Nanobody substitutions against an SMI1/KNR4 family protein

A tryptophan, the last of three clustered in one short strand, marks the binding site on this SMI1/KNR4 family protein from Actinomycetes. The structures and changes in binding described here were all computed, and none was measured.

Target sequence: MGYELHVTRAAEYYESEEHPIALDEWLAYAERSPTLTQGGWIWWDEDRHPFYVFTCGDGSVVSLTWFEGAIEIKGHFDGDAYREFGGLAEDFQASLQGDDGERYTPSGALPPSH

Starting nanobody: QVQLQESGGGLVQAGGSLRLSCAASGTISRIKIEGWYRQAPGKQREWVAGITSSGRTMYADFVKGRFTISRDNAKNTVFLQMNSLKPEDTAVYYCNRELYGSSSGRDPWGKGTQVTVSS

Here is the predicted structure of the unmutated complex.
Amino acid sequence: MGYELHVTRAAEYYESEEHPIALDEWLAYAERSPTLTQGGWIWWDEDRHPFYVFTCGDGSVVSLTWFEGAIEIKGHFDGDAYREFGGLAEDFQASLQGDDGERYTPSGALPPSH
Amino acid sequence: QVQLQESGGGLVQAGGSLRLSCAASGTISRIKIEGWYRQAPGKQREWVAGITSSGRTMYADFVKGRFTISRDNAKNTVFLQMNSLKPEDTAVYYCNRELYGSSSGRDPWGKGTQVTVSS
């Protein structure tokens, strides 16, 4: 719907180009992942880029797309999804951020104070 | 308060063209991506094309080469030029924007504009 998650090395996800996850880092990770599958392609100008999906336990599909140095995560998020993406962020030495500036832990939880 | 108004839809024969417009009114927040989406009867809304604040364009695989997104910043208007239309392009087309730093991340959806492609 409207709420998205971001895996980013930047302090704020909208600054990800300044502290990027490289596209080839992402592709190598996603290709090796036992939980992600390629969902299709997206065209940037004349370049084609794959995007990946995570299927939640209830069958919901969450998309993961590299965008300007971050991983953009869209879809319905359940507890398994938040845990998956928290671990993904840790694997990239990055943070998992929500649209409103939330900072999730590697387990996918919000800390009580930050 | 920002309102989005889609226009330019209509009935067209397969192979034809239409140009959709999306005019915004009101104050514009920090825009990440402006985009077009479509929804056919009985199907989920799907993303079609987008344009970033820097002008980079993005397309779903099923429209690449046929549709072109553009923006006129002076008119605060985003366009979708649709060429080589097919019956499967029949849908209500919506424009929407992804924003930075908001809980919704998007403006409210508009009413859309109907595109009908006959064989």

Residues are numbered sequentially along each chain, without an antibody numbering scheme. At the start, the binder's CDR2 lay along target Trp43, Trp44 and Asp45, its CDR1 met target Phe67 and Glu72, and its CDR3 reached target Tyr13 and Tyr14. All substitutions were in the binder.

1. With p.Arg30Tyr in CDR1 and p.Glu98Asn in CDR3, predicted binding was reduced. Arg30 had only grazed target Tyr14, while Glu98 had formed a salt bridge with target Lys74. Losing that charge pair may have mattered, but the variant gave no reliable pose, and the starting design was kept.

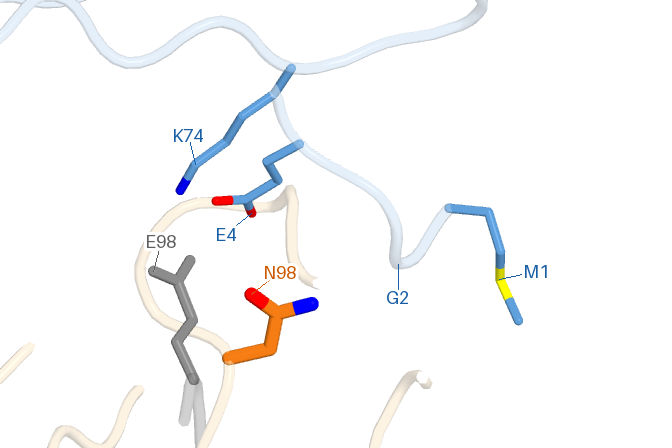
Binder p.Glu98Asn, overlaid on the earlier pose, with the old side chain gray, the new one orange, and target Met1, Gly2, Glu4 and Lys74 blue. The close-ups each come from a single predicted structure, whose polar contacts are dashed; the text counts only contacts that most of the models share.

2. The pair p.Ile33Arg in CDR1 and p.Gly105Arg in CDR3 improved predicted binding. Like isoleucine, Arg33 packed against target Phe67, but it added a salt bridge to target Glu72, despite lying near target Lys74. Where glycine had offered little, Arg105 packed against target Tyr3 and paired with target Asp100. Both plausibly suited the acidic surface, and this became the best design so far.

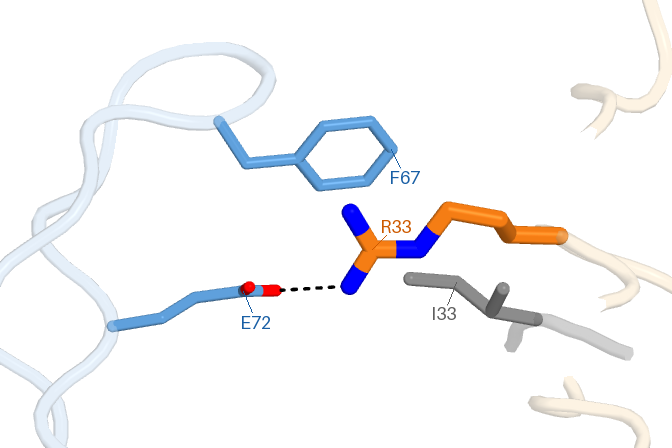
Binder p.Ile33Arg with target Phe67 and Glu72.

3. Combining p.Arg33Val with p.Met58Val in CDR2 gave a variant that ranked far worse. No dependable complex emerged. Short, branched valines could not pair with target Glu72 as Arg33 had, and probably could not copy the packing of Met58 against target Trp44 and Phe67.

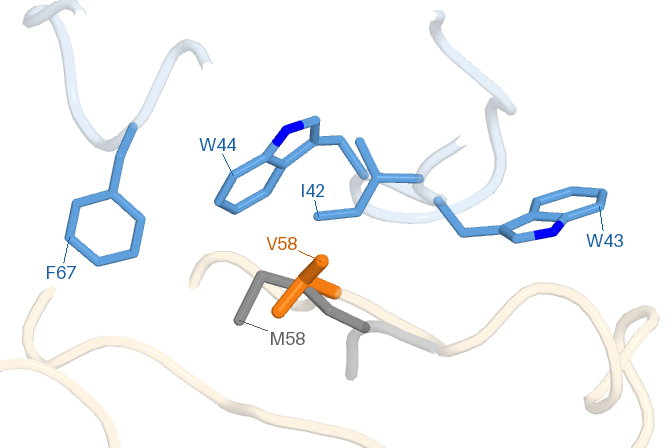
Binder p.Met58Val with target Ile42, Trp43, Trp44 and Phe67.

4. After p.Thr52Asp in CDR2 and p.Arg105Tyr, the modelled interface deteriorated. Thr52 had rested on target Phe67, whereas aspartate put a negative charge near target Glu68. Tyr105 gave up the salt bridge and merely brushed target Gly2, Tyr3 and Asp100. Both changes probably worsened the charge match.

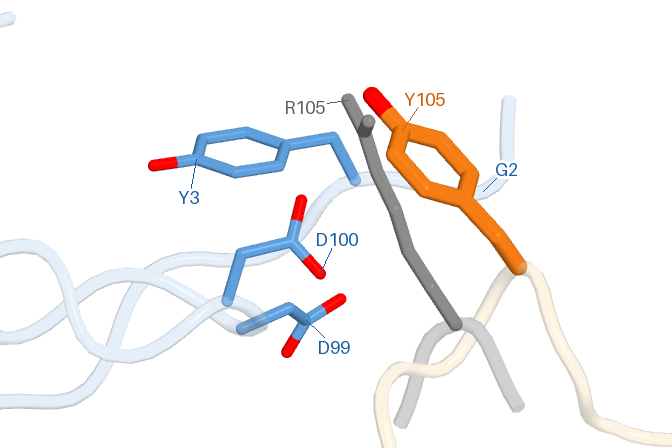
Binder p.Arg105Tyr with target Gly2, Tyr3, Asp99 and Asp100.

5. The CDR2 substitutions p.Arg56Asp and p.Thr57Met greatly reduced predicted binding. Arg56 had lain loosely beside target Trp44 and Asp45, and Thr57 had hydrogen-bonded to that aspartate. The new pose was uncertain, though repulsion between Asp56 and target Asp45 was a plausible cause.

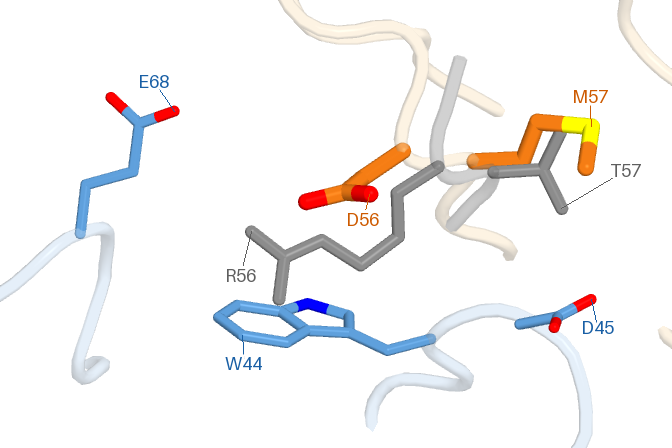
Binder p.Thr57Met and p.Arg56Asp with target Trp44, Asp45 and Glu68.

6. With p.Lys32Arg in CDR1 and p.Met58Gly, predicted binding was greatly improved. Lys32 had packed on target Phe67, while Arg32 lay against target Tyr14. Glycine gave up the methionine's packing, yet binder Arg33, Trp47 and Thr52 all gained contact with target Trp44. Removing the side chain may have let them close around the ring, although neither substitution was tested alone. Both were carried forward.

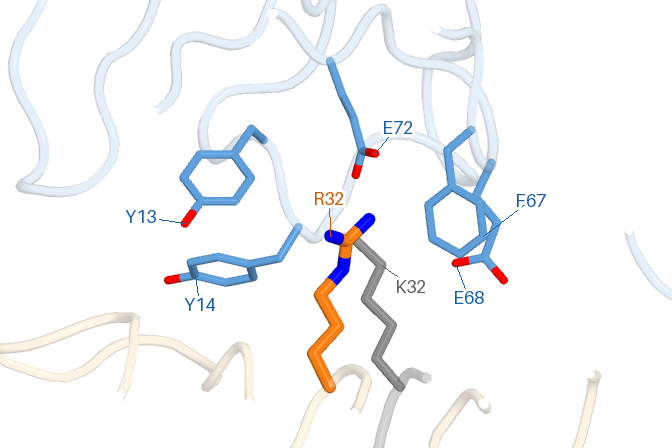
Binder p.Lys32Arg with target Tyr13, Tyr14, Phe67, Glu68 and Glu72.

7. Restoring the original CDR1 through p.Arg32Lys and p.Arg33Ile made the variant rank far worse. Lys32 left target Tyr14 for Phe67 and Glu72. Ile33 kept the aromatic packing but lost the salt bridge to target Glu72, and binder Arg105 lost its contacts with target Glu12 and Tyr13. Since Gly58 remained, the result showed that at least one of these CDR1 arginines mattered in the model.

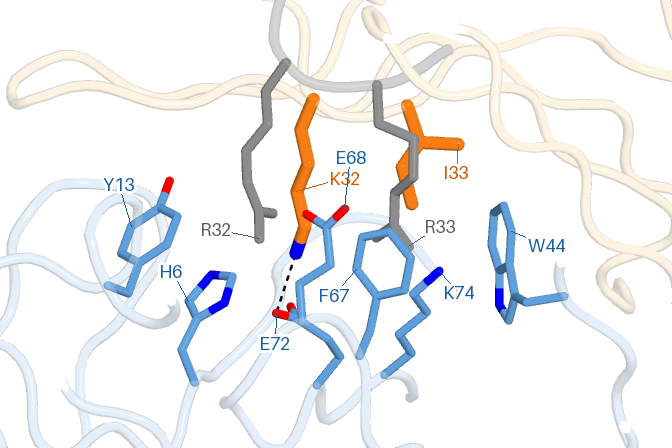
Binder p.Arg32Lys and p.Arg33Ile with target Tyr13, Trp44, Phe67 and Glu72.

8. A variant carrying p.Ser53Gly in CDR2 and p.Leu99Asn in CDR3 was predicted to bind better. Position 53 had no steady contact before or after, and Asn99 only skimmed target Tyr14. Binder Arg105 shifted its packing from target Asp99 to Asp100. These contacts did not explain the gain, which may have come from loop shape. This became the best design so far.

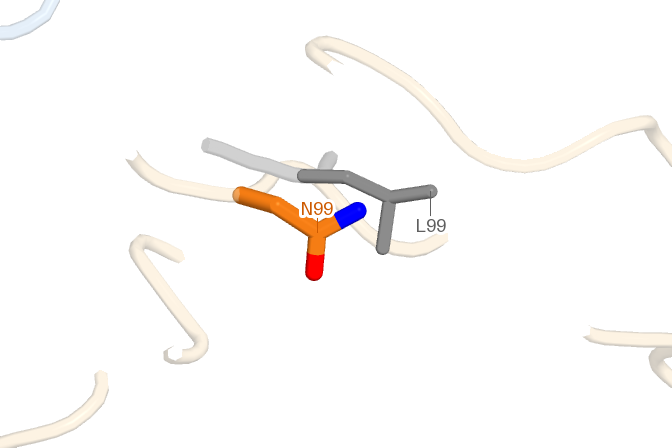
Binder p.Leu99Asn, with no target residue near enough to be drawn.

9. Introducing p.Ile51Leu in CDR2 and p.Arg105Lys reduced predicted binding. Both residues at position 51 made only slight contact with target Trp44. Arg105 had paired with target Glu12 and packed against target Tyr13 and Asp100, whereas lysine just grazed target Asp99. This suggested that the broad, flat guanidinium group mattered beyond its charge.

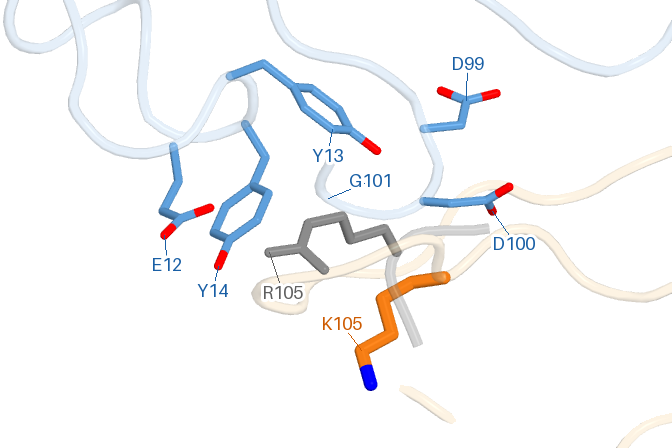
Binder p.Arg105Lys with target Glu12, Tyr13, Asp99 and Asp100.

10. The modelled interface deteriorated sharply with p.Thr52Val and the CDR3 substitution p.Arg106Gly. Valine preserved the packing on target Trp44 and Phe67. Glycine, however, lost the salt bridges from Arg106 to target Glu4 and Asp99, and binder Arg105 moved from target Glu12 to Asp100. Position 106 was the likelier cause.

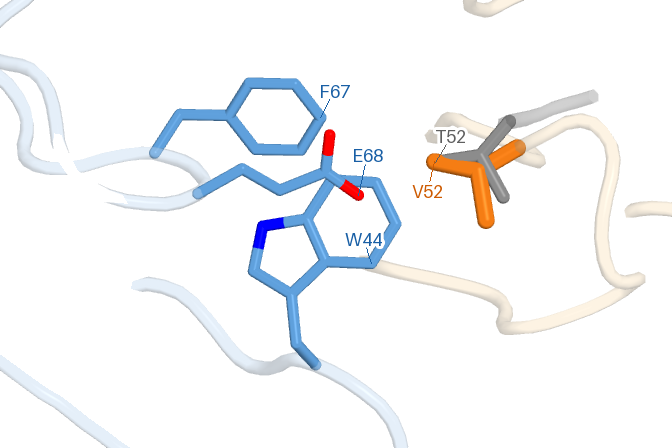
Binder p.Thr52Val with target Trp44, Phe67 and Glu68.

11. The variant with p.Tyr59Thr in CDR2 and p.Asn99Gln ranked far worse. Thr59 kept the backbone hydrogen bond to target Trp43, Gln99 lost a faint contact with target Tyr14, and binder Arg105 stopped packing on target Asp100. Such small differences left the size of the decline unexplained.

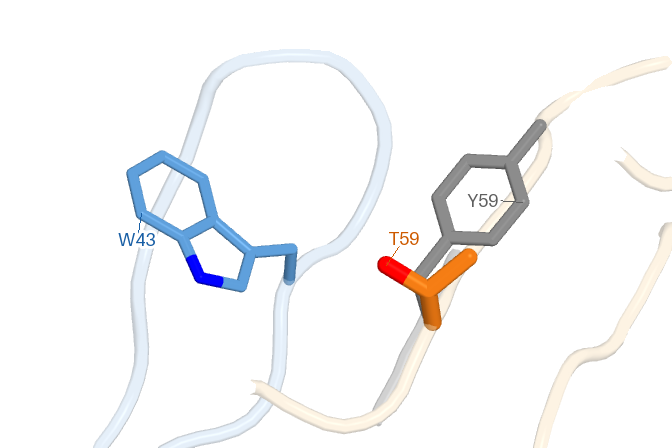
Binder p.Tyr59Thr with target Trp43.

12. Together, p.Thr52Leu and p.Arg106Ala greatly reduced predicted binding. Leucine still packed on target Trp44 and Phe67, but binder Arg33 lost contact with Trp44, perhaps through crowding. Alanine, like glycine before it, could not pair with target Glu4 or Asp99.

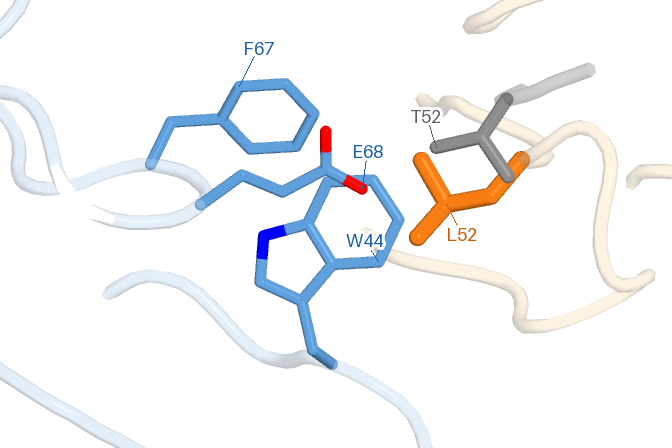
Binder p.Thr52Leu with target Trp44, Phe67 and Glu68.

13. With p.Arg33Trp and p.Arg56Tyr, the nanobody was predicted to bind far worse, and its placement was uncertain. Both arginines had packed on target Trp44, with Arg33 also pairing with target Glu72, and Arg56 with target Asp45 and Glu68. Aromatic rings could offer packing but no positive charge, a likely shortcoming here.

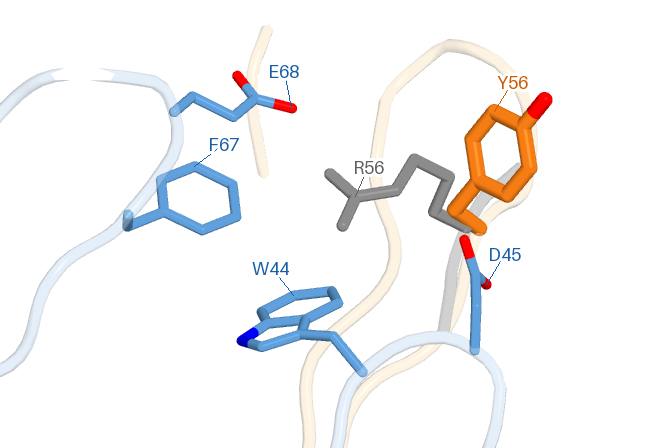
Binder p.Arg56Tyr, overlaid on the earlier pose, with target Trp44, Asp45, Phe67 and Glu68.

14. Predicted binding fell steeply after p.Arg32Lys and p.Arg105Gly. In the best design so far, Arg32 spanned target Tyr13, Tyr14, Phe67 and Glu72, of which lysine retained only Tyr14. Gly105 lost the salt bridge to target Glu12 and nearly all its packing. Either loss could have contributed.

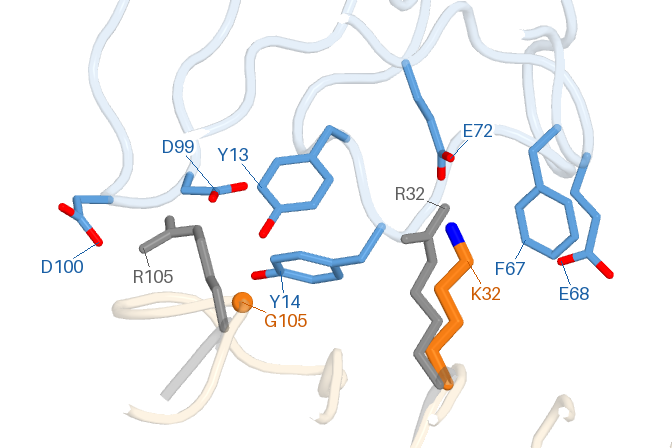
Binder p.Arg32Lys and p.Arg105Gly with target Glu12's neighbours Tyr13 and Tyr14, and with target Phe67, Glu72 and Asp99.

15. Pairing p.Gly58Asp with p.Arg106Tyr produced a far worse ranking. The model settled on no trustworthy pose. Aspartate presumably pushed a charge into the space beside target Trp43 and Trp44, while tyrosine could not replace the salt bridges to target Glu4 and Asp99.

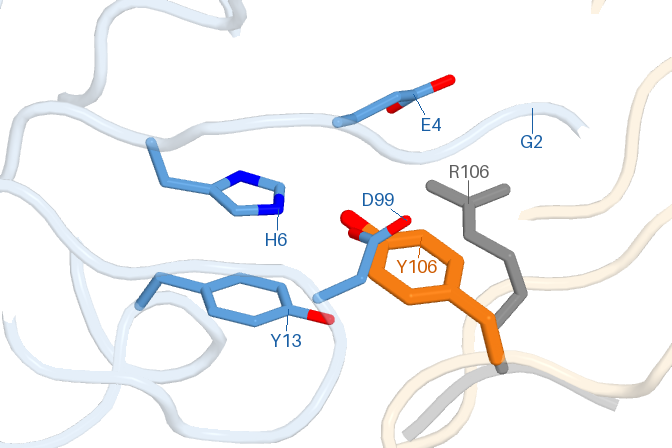
Binder p.Arg106Tyr, overlaid on the earlier pose, with target Gly2, Glu4, His6, Tyr13 and Asp99.

16. The substitutions p.Thr57Leu and p.Arg106Glu reduced predicted binding. Leu57 kept the hydrogen bonds to target Asp45, which used the binder's backbone. Glu106 made no steady contact, and binder Arg105 again left target Glu12. Reversing the charge cost less than the neutral replacements at 106, but the accompanying substitutions differed, so charge alone could not be judged.

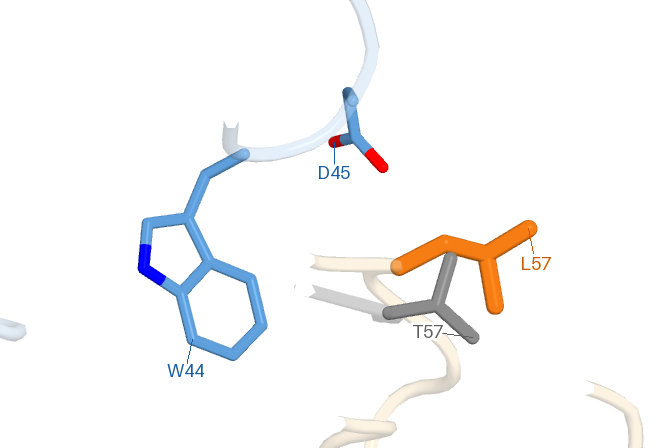
Binder p.Thr57Leu with target Trp44 and Asp45.

17. With p.Arg32Asn and p.Arg56His, the modelled interface deteriorated markedly. Asn32 lost all the steady contacts of the arginine. His56 packed against and hydrogen-bonded to target Asp45, but no longer engaged target Trp44 or Glu68. Both replacements probably lacked the necessary reach and charge.

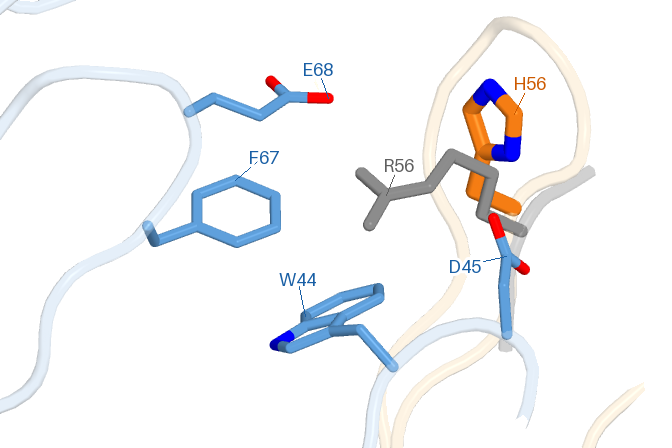
Binder p.Arg56His with target Trp44, Asp45, Phe67 and Glu68.

18. The CDR3 substitutions p.Tyr100Asn and p.Gly101Met gave a variant predicted to bind worse. Tyr100 had packed against target Tyr14, which asparagine scarcely reached, and Met101 made no more contact than glycine had. The lost ring packing was the simplest explanation.

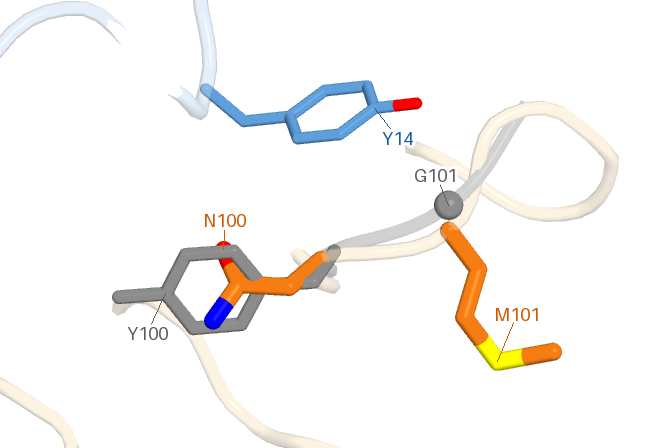
Binder p.Tyr100Asn and p.Gly101Met with target Tyr14.

Variant 8 was the best overall, ranking far better than the start, with a confidently modelled interface. It carried p.Lys32Arg, p.Ile33Arg, p.Ser53Gly, p.Met58Gly, p.Leu99Asn and p.Gly105Arg.

Final nanobody: QVQLQESGGGLVQAGGSLRLSCAASGTISRIRREGWYRQAPGKQREWVAGITGSGRTGYADFVKGRFTISRDNAKNTVFLQMNSLKPEDTAVYYCNRENYGSSSRRDPWGKGTQVTVSS

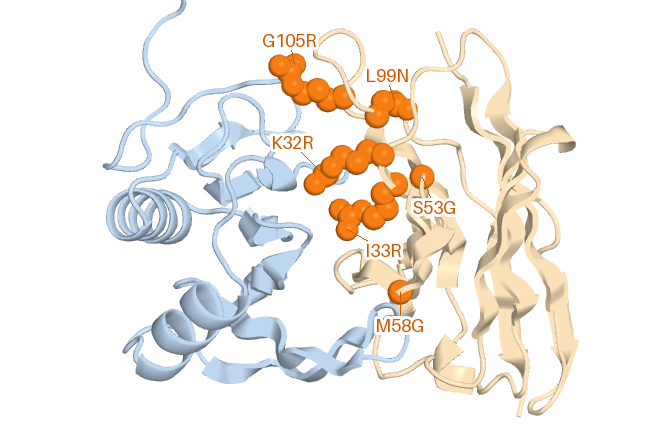
The final complex, with the target pale blue, the binder pale orange, and side chains that differ from the start as orange spheres.

Although substitutions were only tested in pairs, the predictions favored arginine where this target mixed aromatic rings with acids. Binder Arg32 and Arg33 covered target Phe67 and Glu72, Arg56 met target Trp44, Asp45 and Glu68, Arg105 met target Glu12 and Tyr13, and Arg106 paired with target Glu4 and Asp99. Around target Trp44, they favored glycine at binder position 58, with Trp47 and Thr52 packing against the ring. The binder's backbone at 57 and 59 bonded to the target's strand edge, framework Asp61 and Lys64 engaged target Trp43, and binder Tyr100 supplied a ring against target Tyr14. The predictions argued against replacing the arginines, even with lysine at 32 or 105, against acids at 52, 56, 58 or 106, and against assuming that Tyr59 was dispensable because its hydrogen bond used the backbone.